The target is a 4'-phosphopantetheinyl transferase domain-containing protein from Chaetomiaceae.

Target sequence: MPPPLPFPYPLRIGTDICRVARIAHILRSKQASRFIRRVLAPEELARAKPAIHQVLEAAAQARRGDAHGIRDSGVLRRGQAEESGDGQVGPTKEAAFKAHPHLRLGFHDIVILSSSDAESVTGEKALTGLGSAAPVALIRAGNGEGARDQMAKVSISHDGEYATAVCLGFEADA

Starting minibinder sequence: NDEDLEGFSPEDRREYRRGQRKMKREIRKAKKENKRNGDTPESREKAQDTIAYAAAQFFLLYLRLLFGRRRRQ

Every complex here is a computer model, and every binding outcome is predicted from those models rather than measured.

We begin with two binder mutations, arginine in place of Lys32 and tryptophan in place of Phe67. Lys32, on the first helix, has no lasting target contact, while Phe67, on the second, rests against the target's Leu40, Ile112, Pro135 and Ile156. The binder is predicted to gain affinity over the starting sequence. Arg32 stays clear, but Trp67 keeps those hydrophobic partners, adds the target's Val39 and Thr92, and hydrogen-bonds to its Glu44. The larger ring, with its NH donor, probably explains the gain, though it is not tested alone. This design becomes the parent sequence, our best so far.

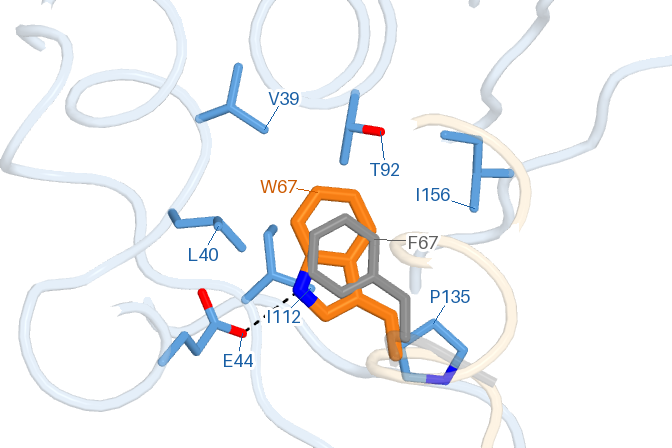
Tryptophan in place of Phe67 near target Leu40, Glu44, Ile112 and Pro135, with the old side chain gray, the new one orange and target residues blue. Only one of the repeated predictions is pictured each time, with dashes for its possible hydrogen bonds; the discussion ignores those that don't recur across predictions.

Now take glutamate in place of Gln20, leucine in place of both Tyr53 and Phe59, and phenylalanine in place of Leu63. On the target, Gln20 hydrogen-bonds to Gln54, Tyr53 covers Val20 and bonds to the Gly160 backbone, Phe59 sits among Phe35, Ile36, Val39, Ile52 and Val55, and Leu63 meets Val39 and Leu40. The modelled complex is likely looser than with the parent sequence, which we keep. Glu20 and Phe63 retain their partners. Leu53, however, loses the backbone bond, and Leu59 reaches only the target's Leu27 and Val55, so either may be responsible.

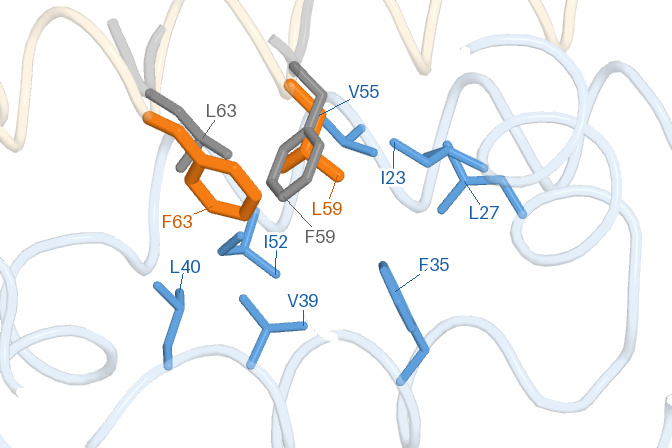
Leucine in place of Phe59 and phenylalanine in place of Leu63, with target Phe35, Val39, Leu40 and Val55.

Here is the binder with aspartate in place of Phe58, a second-helix residue lying against the target's Ala51 and Val55. It is predicted to underperform the parent sequence by a wide margin, and we drop it. The model cannot place this binder reliably, so there are no new contacts to read. Presumably a charged carboxylate is a poor substitute for a ring on this nonpolar surface.

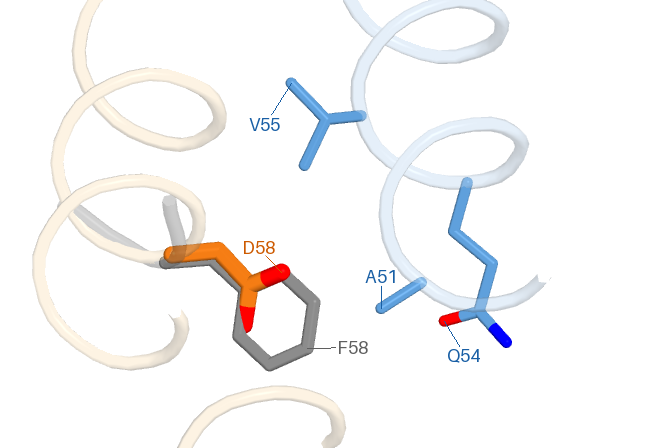
Aspartate in place of Phe58, with target Ala51, Gln54 and Val55.

Next comes tyrosine in place of Asp4, in the binder's N-terminal loop, which touches the target's Pro50. Predicted binding is higher, and this becomes the parent sequence. Tyr4 touches the same proline, so no new partner explains the gain. An aromatic face may simply suit a proline ring better than a carboxylate does.

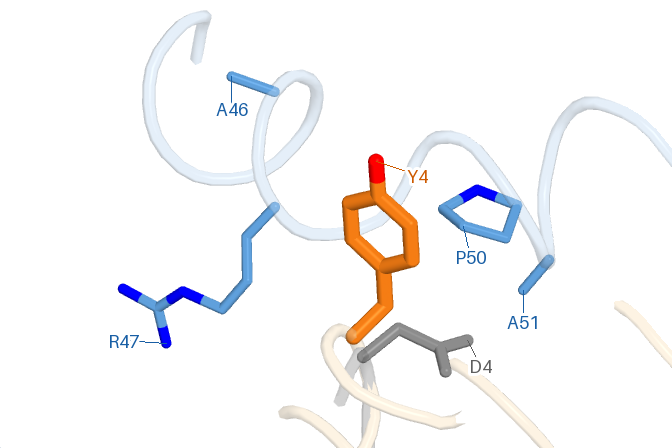
Tyrosine in place of Asp4, with target Arg47, Pro50 and Ala51.

Consider valine in place of Met23 with leucine in place of Gln57. Met23 only grazes the target's Gln54 and Ala58, whereas Gln57 leans on its Val20 and hydrogen-bonds to His158 and the Gly160 backbone. The prediction is a large loss in affinity, so the parent sequence stands. Val23 falls out of contact, and Leu57 keeps only the target's Val20. Leucine has no side-chain donor or acceptor, making the lost hydrogen bonds the likelier cause.

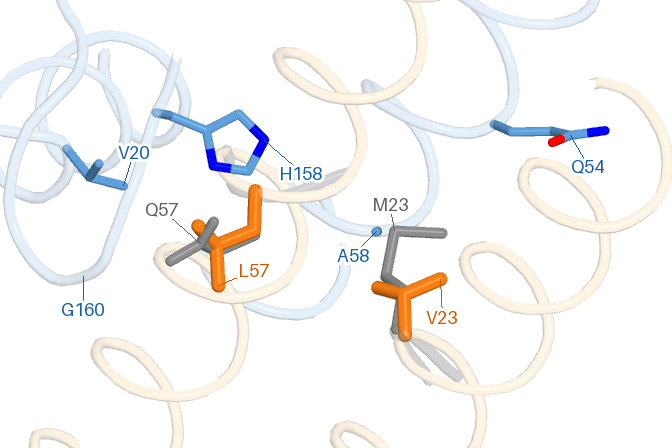
Leucine in place of Gln57 and valine in place of Met23, with target Val20, Gln54, His158 and Gly160.

At the end of the second helix, we put tryptophan in place of Leu66 and serine in place of Gly68. Leu66 brushes the target's Leu40, Arg47 and Ser114, and Gly68 brushes its Ala133. The computed complex is likely about as tight as with the parent sequence, which stays. Trp66 settles against the target's Arg47 and Ala48, and Ser68 remains peripheral. Meanwhile, binder Tyr16 loses the target's Ala51, perhaps offsetting what the ring adds.

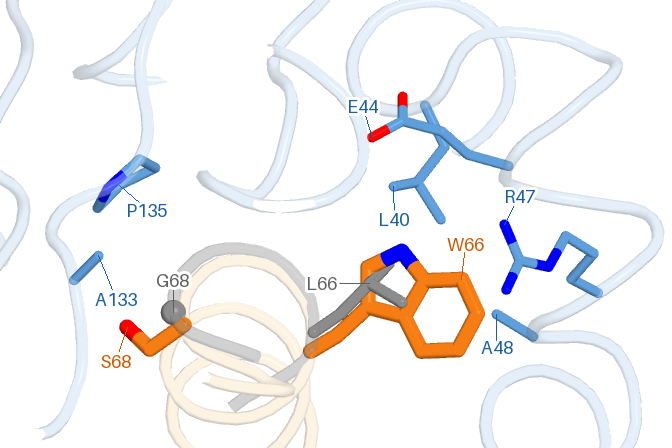
Tryptophan in place of Leu66 and serine in place of Gly68, with target Arg47, Ala48, Ala133 and Pro135.

This design carries glycine in place of Asp39, in the loop between the binder's helices, which skims the target's Gly69, Ile70 and Arg71. It is expected to roughly match the parent sequence and is not carried forward. Gly39 makes no persistent contact, suggesting that the aspartate contributes little.

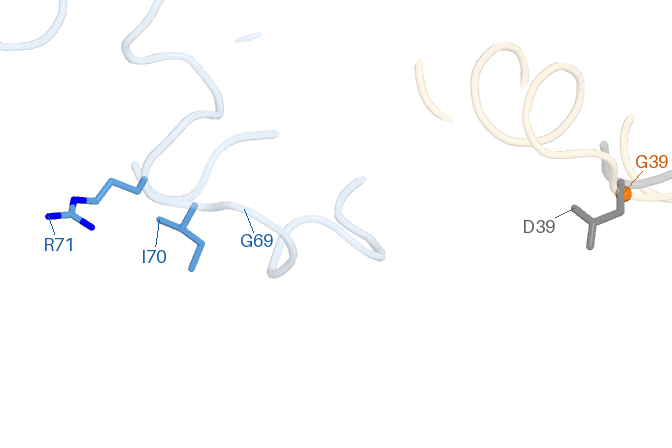
Glycine in place of Asp39, with target Gly69, Ile70 and Arg71.

Now try lysine in place of Gln48, a second-helix residue that hydrogen-bonds to the target's Arg28 and the Ala62 backbone. Predicted binding is steady, and the parent sequence is unchanged. Lys48 still lies against both residues, but loses the bonds and brings a positive charge near the arginine. The contacts don't explain why this is tolerated.

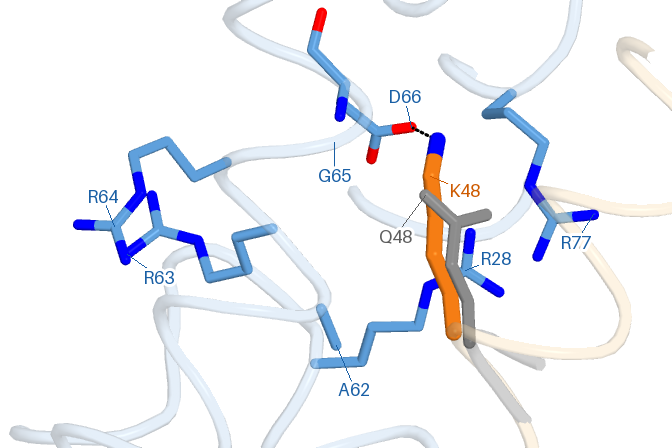
Lysine in place of Gln48, with target Arg28, Ala62 and Gly65.

We return to serine in place of Gly68, this time alone, where the glycine just reaches the target's Ala133. The binder is predicted to be on a par with the parent sequence, which we retain. Ser68 lightly touches the target's Ser132 and Ala133, and binder Arg70 gains a hydrogen bond to the target's Gly131 backbone. These small changes at the edge apparently matter little.

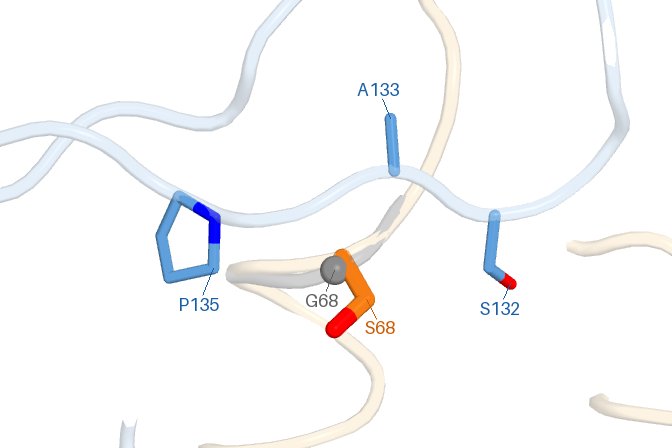
Serine in place of Gly68, with target Ser132, Ala133 and Pro135.

Here we pair leucine in place of Gln57 with methionine in place of Leu63. Gln57 bonds to the target's His158 and Gly160, and Leu63 contacts its Val39 and Leu40. The modelled complex is likely far looser, and we discard the design. Leu57 again forfeits both bonds, Met63 loses the target's Val39, and binder Tyr53 picks up its Ala24. Two large predicted losses now share Leu57, which implicates it without isolating it.

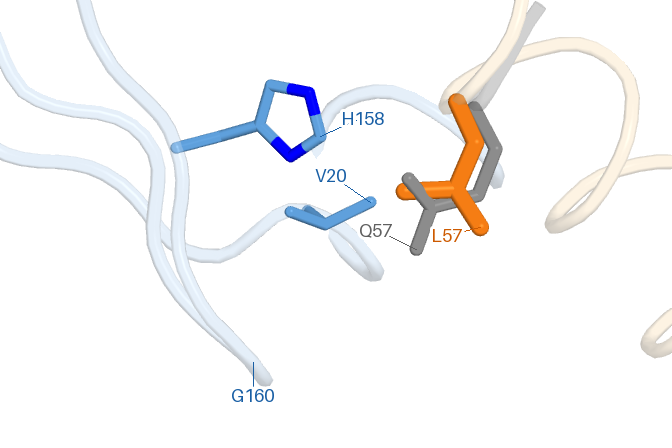
Leucine in place of Gln57, with target Val20, His158 and Gly160.

Next is isoleucine in place of Phe59 and valine in place of Leu60. Phe59 nestles among the target's Phe35, Ile36, Ile52 and Val55, and Leu60 among its Val20, Ile23, His158 and Ala163. This binder is predicted to fall far short of the parent sequence, so neither mutation stays. On the target, Ile59 keeps only Ile36 and Val55, and Val60 only His158. These smaller, beta-branched side chains probably underfill the site, and they also favor helices less.

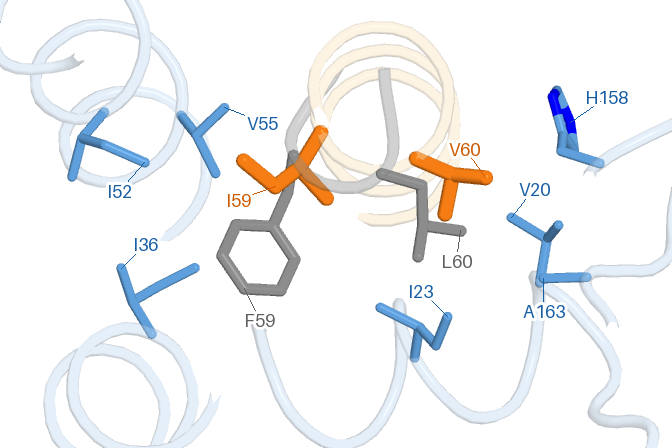
Isoleucine in place of Phe59 and valine in place of Leu60, with target Ile23, Ile36, Val55 and His158.

Now combine phenylalanine in place of Tyr62, tryptophan in place of Leu66, serine in place of Gly68 and asparagine in place of Arg72. Tyr62 rests on the target's Ala48 and Ala51, Leu66 and Gly68 make only glancing contacts, and Arg72 makes no stable one. Predicted binding is higher, and all four enter the parent sequence. Phe62 adds the target's Ile52, while Trp66 lies along its Glu44, Arg47 and Ala48 and hydrogen-bonds to the glutamate. Ser68 stays marginal and Asn72 free. Since Trp66 and Ser68 were neutral as a pair, the gain seems to need at least one of the other mutations. Perhaps removing the hydroxyl at position 62 lets both rings settle.

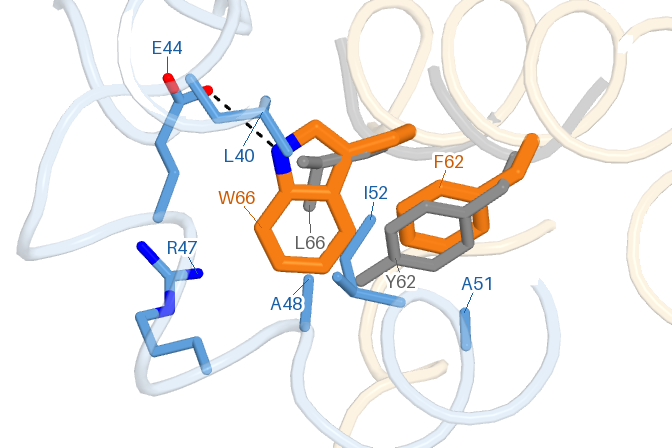
Tryptophan in place of Leu66 and phenylalanine in place of Tyr62, with target Glu44, Arg47, Ala48 and Ile52.

Then we put aspartate in place of Tyr4, glutamine in place of Trp66, phenylalanine in place of Trp67 and arginine in place of Asn72. Tyr4 covers the target's Pro50 and Ala51, both tryptophans bond to its Glu44, and Asn72 has no regular partner. Predicted affinity drops sharply, and the parent sequence holds. Asp4 gains a bond to the target's Gln54 and Arg72 stays free, but Gln66 only skims its Arg47, and Phe67 loses its Val39 and Ile156. Both bonds to Glu44 disappear, as does a salt bridge from binder Arg69 to target Asp117. Losing the tryptophans plausibly accounts for much of the drop.

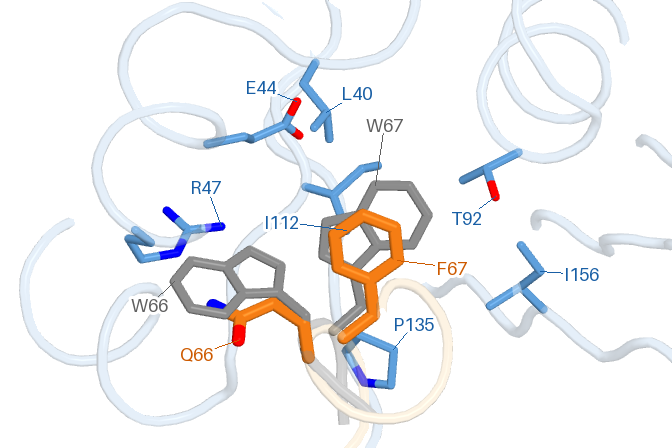
Phenylalanine in place of Trp67 and glutamine in place of Trp66, with target Leu40, Glu44, Arg47 and Ile156.

Another design has aspartate in place of Tyr4, lysine in place of Arg32, asparagine in place of Asp39 and serine in place of Gln57. Only Tyr4, at the target's Pro50 and Ala51, and Gln57, bonded to its His158 and Gly160, start with firm contacts. The computed complex is likely looser, so we keep the parent sequence. Asp4 touches the proline and bonds to the target's Ala51 backbone, while Lys32 and Asn39 stay clear. Ser57 makes neither of glutamine's bonds and seems too short, though giving up Tyr4 probably contributes too.

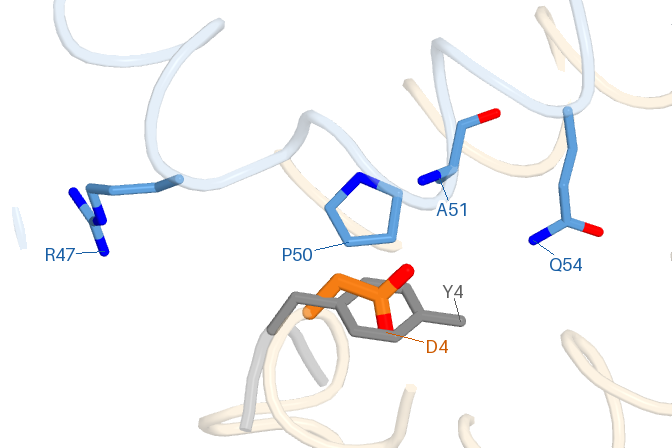
Aspartate in place of Tyr4, with target Pro50, Ala51 and Gln54.

Here we have tyrosine in place of Pro41 and methionine in place of Tyr53. Pro41 does not engage the target, while Tyr53 lies over its Val20 and Ala21 and bonds to the Gly160 backbone. This binder is predicted to underperform the parent sequence and is set aside. Tyr41 stays away from the target. Met53 adds the target's Ala24 but, like leucine earlier, loses the backbone bond. That suggests the tyrosine hydroxyl matters, although removing a proline could also affect the binder's fold.

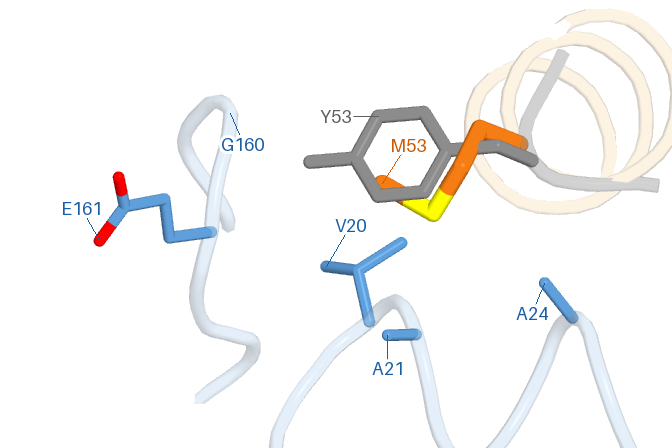
Methionine in place of Tyr53, with target Val20, Ala21, Ala24 and Gly160.

The best design overall carries Tyr4, Arg32, Phe62, Trp66, Trp67, Ser68 and Asn72. Its modelled interface is confident, and it is predicted to bind far better than the starting sequence.

Final sequence: NDEYLEGFSPEDRREYRRGQRKMKREIRKAKRENKRNGDTPESREKAQDTIAYAAAQFFLLFLRLWWSRRRNQ

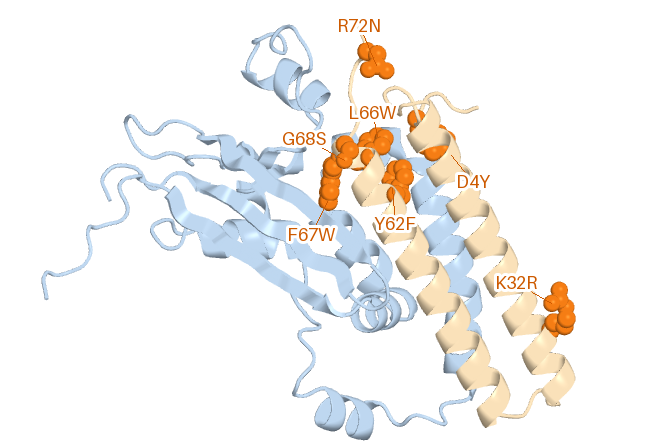
The whole final complex, with the target pale blue, the binder pale orange and side chains that differ from the start as orange spheres.

So what does this target want? The predictions favor a binder whose second helix presents large hydrophobic side chains: Phe58 against the target's Val55, Phe59 among its Phe35, Ile36 and Ile52, Leu60 by its Ile23 and Ala163, and Leu63 by its Val39 and Leu40. The best design continues that surface with Phe62, Trp66 and Trp67, both tryptophans bonding to the target's Glu44.

They also favor polar groups with enough reach, Tyr53 and Gln57, at the target's Gly160 and His158, and an aromatic ring at binder position 4 beside the target's Pro50. Binder Glu45 and Asp49 form salt bridges with the target's Arg28, though neither is varied here. Binder positions 39, 48 and 68 tolerate the changes tried. The models argue against aspartate at position 58, smaller side chains at 59, 60 and 67, and replacements at 53 or 57 that give up their hydrogen bonds.